Q: The target is acyl carrier protein from Stigmatella: MTRDEIRSKVMQIAAEIFELEPEALLGDKHIVDELGATSVLRLEFIVMLERGFKFQFNPEEIEVAQNLNEVVDVVEKLLRGKGS

The starting antibody Fv is: VH: EVQLVESGGGLVQPGGSLRLSCAASGFTISKKTIHWVRQAPGKGLEWVAAILVRIDLTYYADSVKGRFTISADTSKNTAYLQMNSLRAEDTAVYYCSRERGLRGPEVWGQGTLVTVSS VL: DIQMTQSPSSLSASVGDRVTITCRASQDISNLLAWYQQKPGKAPKLLIYSADSLESGVPSRFSGSRSGTDFTLTISSLQPEDFATYYCQQEYDIPLTFGQGTKVEIK

This is the structural model for those sequences.
């Protein structure tokens, strides 16, 4: 997958889980501090990413991502590392 | 109209079981999170359990782990709380609620009373 | 688990008074703090989410603020319908936890 394809899928999942309009999903916004994602929403988002990209996150790998741009970076790195 | 309605409360002896229902109307629960929150008479609110229905993932307060099971039946648009090994301290009004999205409204039922007494 | 310490446990005030209720989290919870109002025999009603965001349909006399792990609900001019019990709740981590509640009584 290209980075643009990864980003599009991450943003689609985020829009569905957070129930936000696409224009409200800014990739540089902090998921907790600025978007207000509760523990339940964050857990659901993580699982939906795993299912959508068909791999499992290490907790340490996903915990460093604070915004959606960083989530895209983590997913891209993991997919490249696994030879998807 | 978006609504949650709890049912199944009543009087039960210690060690007994009850199943509470949380029937949803005006929306489908299949992509939502449902919580159970309880309130003992004259006391504060206590979160009990949650089910993330979309992914079928459940969480419990320590006070009920191993005794209570939250579940959902999407074909009936209903969540359930199976309560086993009931104790006097489980006496409470039980509310179900729908998790708000970042923009969506929070929805609560009216509550159902569970009394655990000899 | 994150403990929410709410104070005072009760207060009495007159119509028109400014009322302040506080809640302290035992650890950082960002701004993921909600305030609820509950009247006897009723389900809780969400007033404030994300520490300072007013829920739709809630009067503007209600406001919330945050300073670190200290959170405040303010009623700028108490009305007769504001006689209720108020709870804070953190939504940062599971298990979700509530403060002990503050009963507001009208003198």
């Amino acid at each position: 997958m290209t980075r643009d394809e990864i980003r599009s899928k991450v943003m689609q999942i985020a829009a569905e889980i957070f129930e936000l309009e696409p224009e409200a999903l800014l990739g540089d916004k902090h998921i907790v501090d600025e978007l207000g994602a509760t523990s339940v929403l964050r857990l659901e988002f993580i699982v939906m990413l795993e299912r959508g990209f068909k791999f499992q996150f290490n907790p340490e790998e996903i915990e460093v991502a604070q915004n959606l741009n960083e989530v895209v970076d983590v997913v891209e790195k993991l997919l490249r590392g696994k030879g998807s | 109209e978006v609504q949650l309605v709890e049912s199944g409360g009543g009087l039960v002896q210690p060690g007994g079981s009850l199943r509470l229902s949380c029937a949803a109307s005006g929306f489908t629960i299949s992509k939502k999170t449902i919580h159970w929150v309880r309130q003992a008479p004259g006391k504060g609110l206590e979160w009990v359990a949650a089910i993330l229905v979309r992914i079928d993932l459940t969480y419990y307060a320590d006070s009920v782990k191993g005794r209570f099971t939250i579940s959902a039946d999407t074909s009936k648009n209903t969540a359930y709380l199976q309560m086993n090994s009931l104790r006097a301290e489980d006496t409470a009004v039980y509310y179900c609620s729908r998790e708000r999205g970042l923009r969506g409204p929070e929805v609560w039922g009216q509550g159902t009373l569970v009394t655990v007494s000899s | 688990d994150i403990q929410m310490t709410q104070s005072p446990s009760s207060l009495s005030a007159s119509v028109g008074d400014r009322v302040t209720i506080t809640c302290r989290a035992s650890q950082d919870i960002s701004n993921l703090l909600a305030w609820y109002q509950q009247k006897p025999g009723k389900a809780p009603k969400l007033l404030i989410y994300s520490a300072d965001s007013l829920e739709s349909g809630v009067p503007s006399r209600f406001s919330g603020s945050r300073s670190g792990t200290d959170f405040t609900l303010t009623i700028s001019s108490l009305q007769p319908e504001d006689f209720a019990t108020y709870y804070c709740q953190q939504e940062y981590d599971i298990p979700l936890t509530f403060g002990q509640g503050t009963k507001v009584e009208i003198k």

A: All structures and binding outcomes here come from computation, not from experiment.

Q: Numbering each chain sequentially, the first variant is heavy L52→K / light L32→I / light E91→S. Heavy L52 rests on target V40 and E44, light L32 on target V32, G36 and A37, and light E91 on target T38. What happens?

A: It scores far below the start, which remains the reference. The lysine forms a salt bridge with target E44 but leaves V40, and the isoleucine trades target V32 and A37 for T38. Lost hydrophobic contact may outweigh the new charge pair.

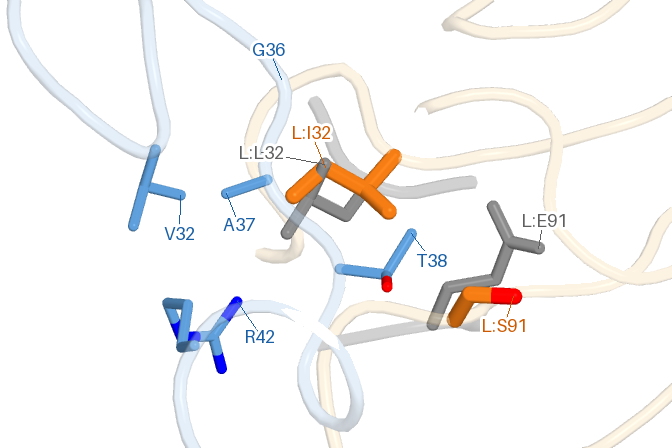
Light L32→I / light E91→S near target V32, A37 and T38, with old side chains gray, new ones orange and the target blue. Each close-up shows one of several predicted models, with close polar atoms joined by dashes; a bond that most other predictions lack is treated as absent in the text.

Q: What about heavy R54→Q / heavy G101→A / light S30→G? The arginine forms salt bridges with target E16 and E44, the glycine grazes target F18 and E19, and the serine hydrogen-bonds to target D33.

A: The predicted effect is strongly negative. The alanine reaches target E19, but both salt bridges and the serine's hydrogen bond disappear, which probably costs more.

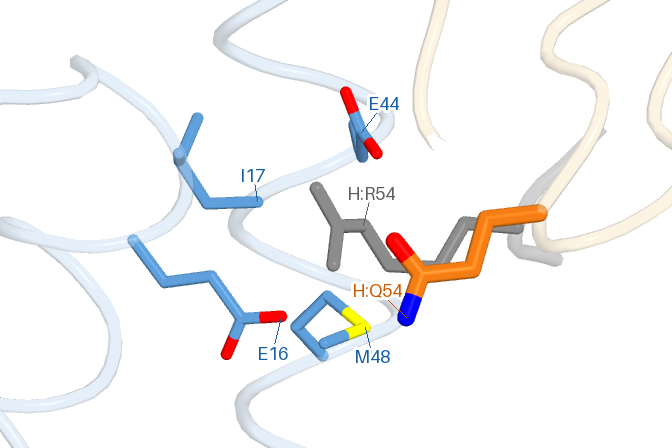
Heavy R54→Q beside target E16, I17, E44 and M48.

Q: And heavy E99→L / heavy G101→D / light Y92→R? Heavy E99 hydrogen-bonds to target T38, while light Y92 lies against target V32.

A: This variant is a poorer predicted binder. The leucine makes no lasting contact, the new arginine sits near target R42, and the aspartate meets target L41. Like-charge repulsion and an acid against a hydrophobic side chain could both hurt.

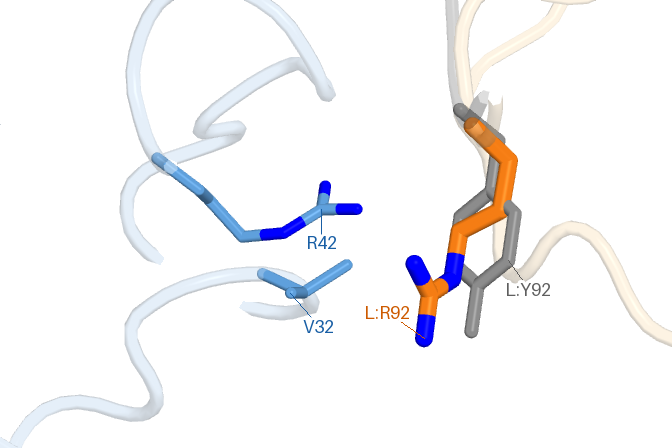
Light Y92→R beside target V32 and R42.

Q: Next is heavy L102→F / light L32→F / light I94→V. Heavy L102 nestles among target F18, L20, L35 and L41, while light I94 only skims the target.

A: It is far less likely to bind, by the model. No reliable binding arrangement emerges, so contacts cannot explain it, although either ring might be too bulky.

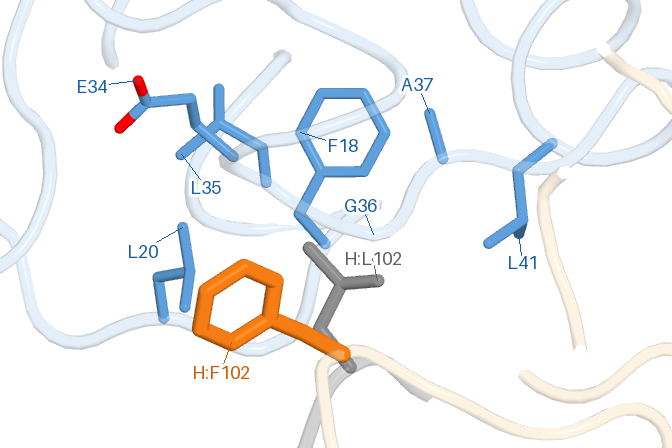
Heavy L102→F among target F18, L20, L35 and L41.

Q: How does heavy E99→Y / heavy L102→I / light L96→S fare? The glutamate contacts target T38 and V40, and light L96 brushes target S39.

A: It scores about level with the reference. The isoleucine keeps the backbone hydrogen bond to target F18 and most of the hydrophobic packing. Neither tyrosine nor serine holds a contact, suggesting that those they replace are dispensable.

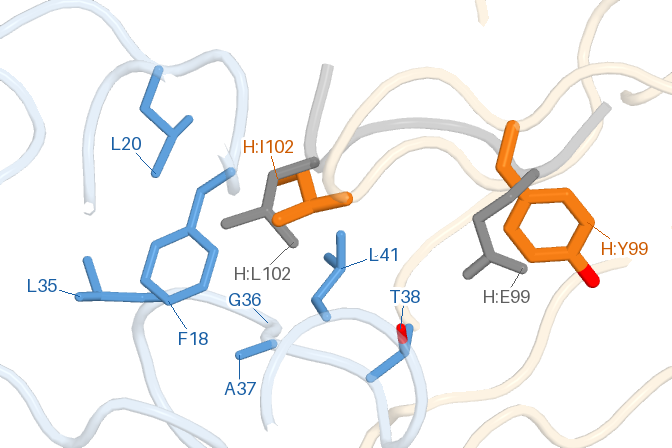
Heavy L102→I / heavy E99→Y near target F18, L20, T38 and L41.

Q: What of heavy Y59→F / heavy G101→T / light E91→A? The tyrosine leans on target L43, and the glutamate's backbone bonds to that of target S39.

A: It is computed to be unfavorable. Both contacts survive, and the threonine engages target F18, E19 and L41. However, heavy L102 loses its packing against target F18 and L35, so the threonine may be displacing its neighbor.

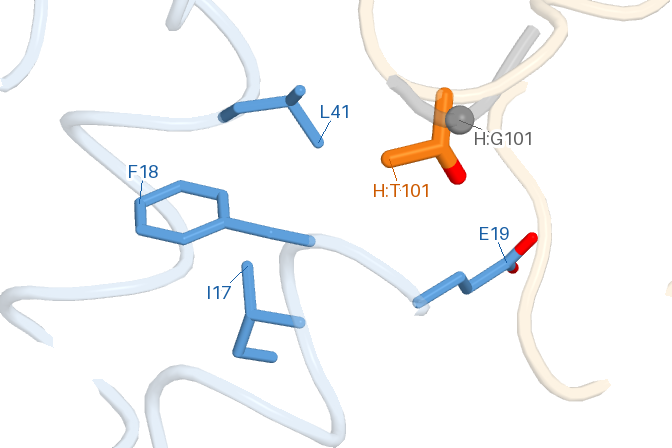
Heavy G101→T beside target F18, E19 and L41.

Q: Then comes heavy E99→Y / heavy L102→D / light L32→Y, changing residues that touch target T38, F18 and G36, respectively.

A: This scores far below the reference, and the model cannot place the antibody with confidence. Plausibly, aspartate suits the hydrophobic patch poorly, or tyrosine crowds the backbone around target G36.

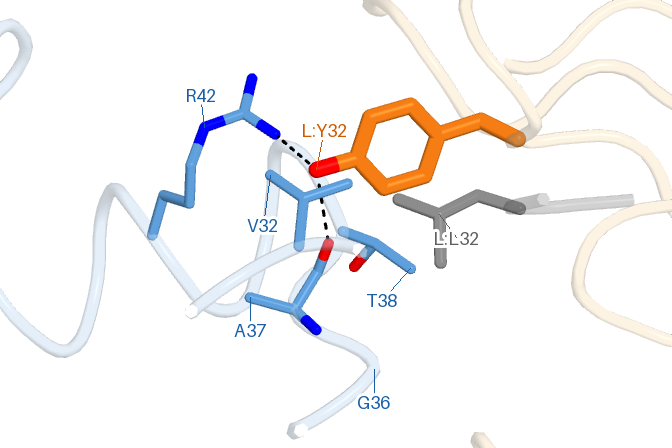
Light L32→Y near target V32, G36 and A37.

Q: And heavy R54→E / light L32→Y / light L96→I? This includes the arginine paired with target E16 and E44.

A: It is a much poorer predicted binder, again without a dependable structure. Glutamate would face two target acids, and an aromatic residue at light 32 is a recurring suspect, though neither substitution is isolated.

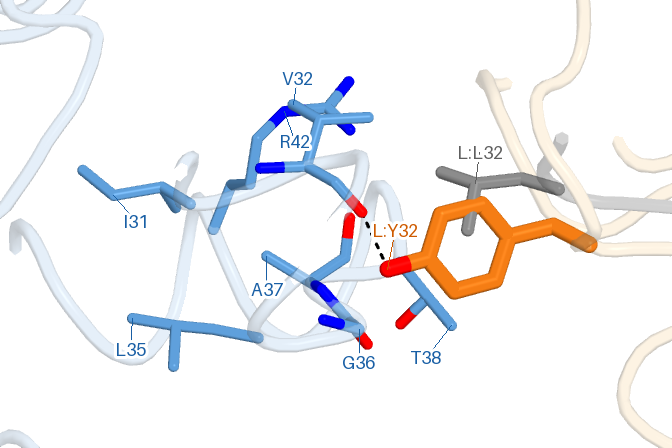
Light L32→Y near target I31, V32, L35 and G36.

Q: What about heavy R100→G / light N31→I / light I94→L? The arginine has no stable contact, the asparagine bonds to the backbone of target D33, and light I94 grazes target S39, V40 and L43.

A: The predicted effect is positive, and this variant becomes the reference. Light I31 lies against target D33 and G36, light L94 settles on target V40, and the glycine just reaches target E19. Added packing may help, as may a more flexible loop.

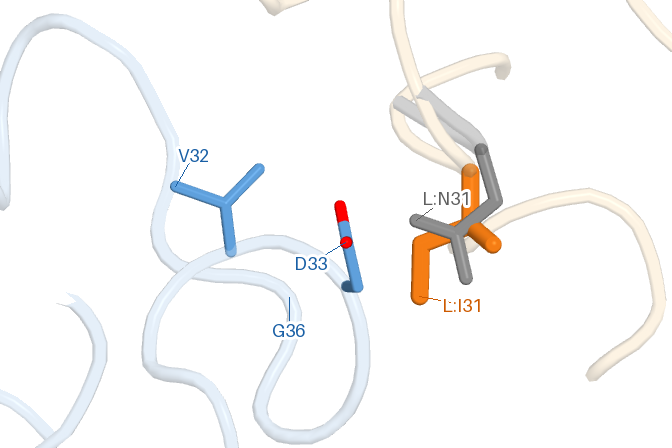
Light N31→I beside target V32, D33 and G36.

Q: From there, what does heavy K32→Y / heavy L57→S / light E91→N do? The lysine forms a salt bridge with target E19, the leucine brushes target V47, and the glutamate contacts target T38 and S39.

A: The prediction is essentially unchanged, so the reference stays. The serine has no steady partner, but the tyrosine hydrogen-bonds to target E19, perhaps compensating for the salt bridge, and the asparagine preserves the glutamate's contacts.

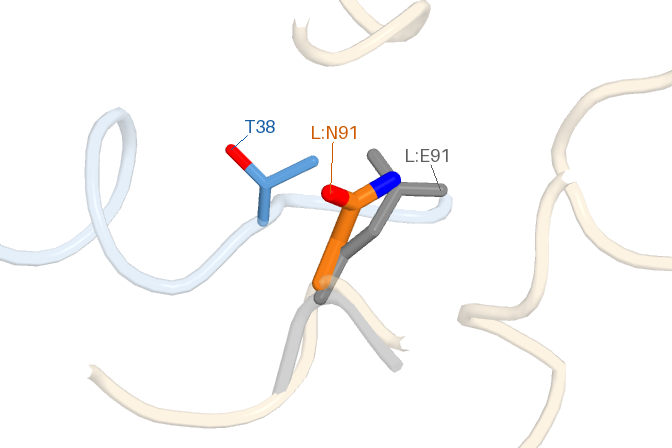
Light E91→N beside target T38.

Q: And heavy H35→D / heavy L52→F / light I31→W? The histidine skims target V40, the leucine sits against it, and the isoleucine covers target D33 and G36.

A: It is less likely to bind, by the model. The phenylalanine adds target L43, but the tryptophan only grazes target D33, and heavy E99 loses its bond to target T38. The larger rings may fit these surfaces less well.

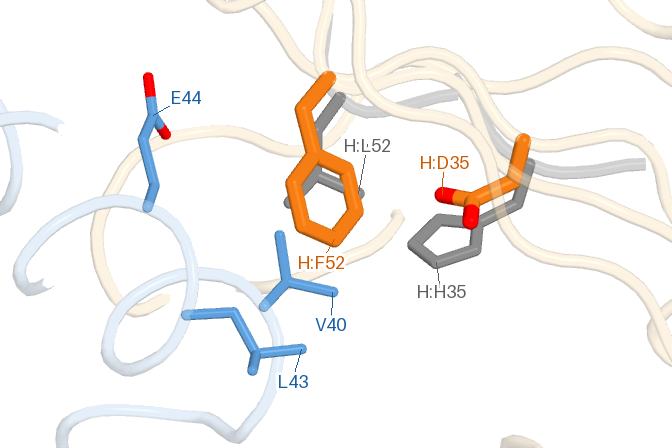
Heavy L52→F / heavy H35→D near target V40, L43 and E44.

Q: How about heavy E99→D / heavy L102→V / light E91→L? Both glutamates touch target T38, and the leucine occupies the patch around target F18.

A: It is computed to be favorable and becomes the reference. The valine fits against target F18, L20, G36 and L41, with a backbone bond to F18. Light L91 keeps the old contacts, the aspartate largely withdraws, and heavy R103 gains a bond to the backbone of target E19. A better-seated loop or less buried charge near target T38 could explain it.

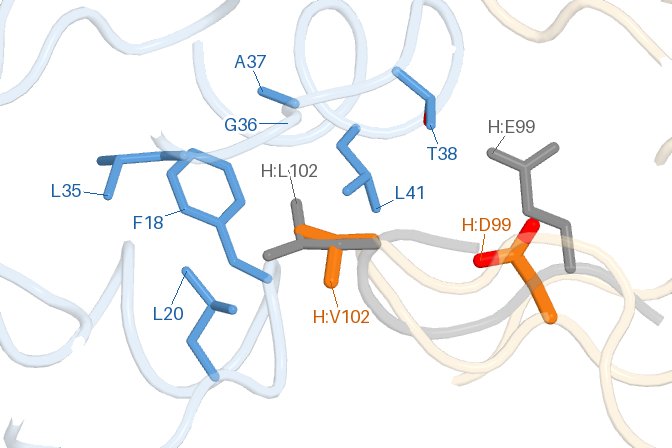
Heavy L102→V / heavy E99→D near target F18, L20, T38 and L41.

Q: Next is heavy K32→N / heavy V102→Y / light L32→M. The lysine pairs with target E19, the valine bonds to target F18, and the leucine covers target V32, G36 and A37.

A: It scores below the reference. The methionine keeps the same partners, but the salt bridge vanishes, the tyrosine leaves target L20, and heavy R103 loses its bond. A loosened hold around target E19 seems a likely cause.

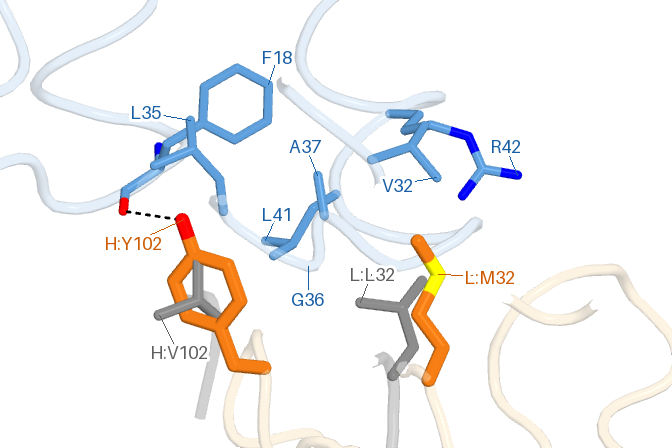
Heavy V102→Y / light L32→M near target F18, V32, G36 and L41.

Q: What of heavy G100→W / heavy G101→W / light L96→V? Both glycines lightly touch target F18 and E19, and the leucine skims target S39 and V40.

A: The predicted effect is strongly negative. Heavy W101 takes up contact with target F18, while heavy V102 loses both its packing and its backbone bond there. The added bulk probably pushes the loop out of position.

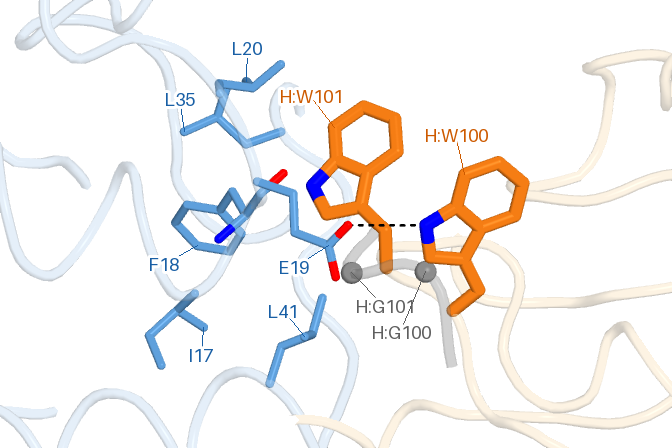
Heavy G101→W / heavy G100→W near target F18, E19 and L41.

Q: And heavy L52→F / heavy V102→L / light S30→E? The leucine rests on target V40 and E44, the valine holds target F18, and the serine bonds to target D33.

A: This is a far poorer predicted binder. The phenylalanine adds target L43, but heavy L102 misses target F18, and the glutamate sits beside the acidic target D33. Leucine serves at heavy 102 in earlier references, so repulsion or the combination is more suspect than leucine alone.

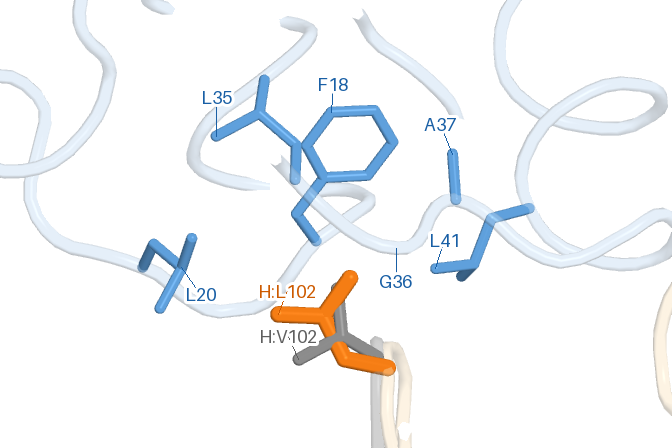
Heavy V102→L among target F18, L20, G36 and L41.

Q: What about heavy K31→R / heavy I55→V / light L96→I? The lysine grazes target E44, the isoleucine lies across target E44, V47, M48 and R51, and the leucine brushes target S39 and V40.

A: The computed effect is about neutral, and the reference stands. The arginine forms a salt bridge with target E16, the valine keeps the packing and adds a backbone bond to target R51, and light I96 loses touch. The contacts do not explain why no gain follows.

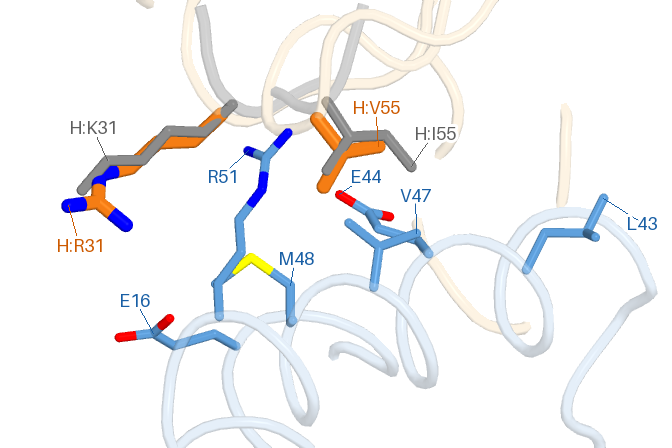
Heavy I55→V / heavy K31→R near target E16, V47, M48 and R51.

Q: Which design is best overall?

A: The one carrying heavy E99→D / heavy R100→G / heavy L102→V / light N31→I / light E91→L / light I94→L. It scores far above the start, with a confidently predicted interface.

Its sequence is: VH: EVQLVESGGGLVQPGGSLRLSCAASGFTISKKTIHWVRQAPGKGLEWVAAILVRIDLTYYADSVKGRFTISADTSKNTAYLQMNSLRAEDTAVYYCSRDGGVRGPEVWGQGTLVTVSS VL: DIQMTQSPSSLSASVGDRVTITCRASQDISILLAWYQQKPGKAPKLLIYSADSLESGVPSRFSGSRSGTDFTLTISSLQPEDFATYYCQQLYDLPLTFGQGTKVEIK

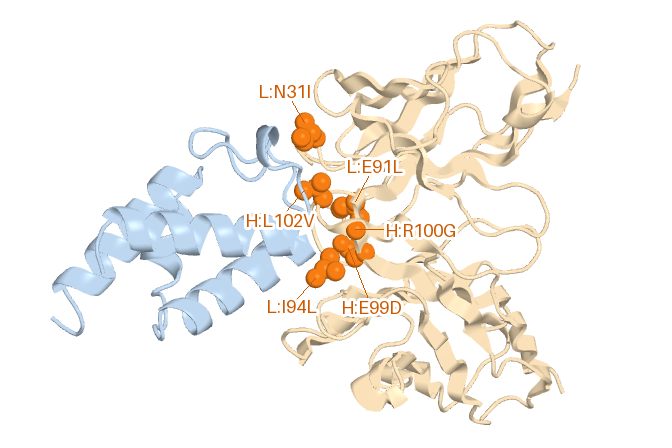
The final complex, with the target pale blue, the binder pale orange and side chains differing from the start as orange spheres.

Q: What does this target want from a binder?

A: The predictions favor a compact aliphatic residue at heavy 102, against target F18, L20 and L41, with glycines at heavy 100 and 101. They favor medium-sized hydrophobic side chains at heavy 52 and 55 along the target helix from V40 to R51, and at light 31, 32, 91 and 94 across target V32 to V40. The preferred polar partners are heavy R54 for target E16 and E44, a cation or hydrogen-bond donor that reaches target E19 from heavy 32, and light S30 for target D33.

Because the substitutions come in groups, each preference is an inference. Still, the predictions argue against any side chain at heavy 101, rings at heavy 52, heavy 102, light 31 or light 32, acids at heavy 54, heavy 102 or light 30, and a positive charge beside target R42.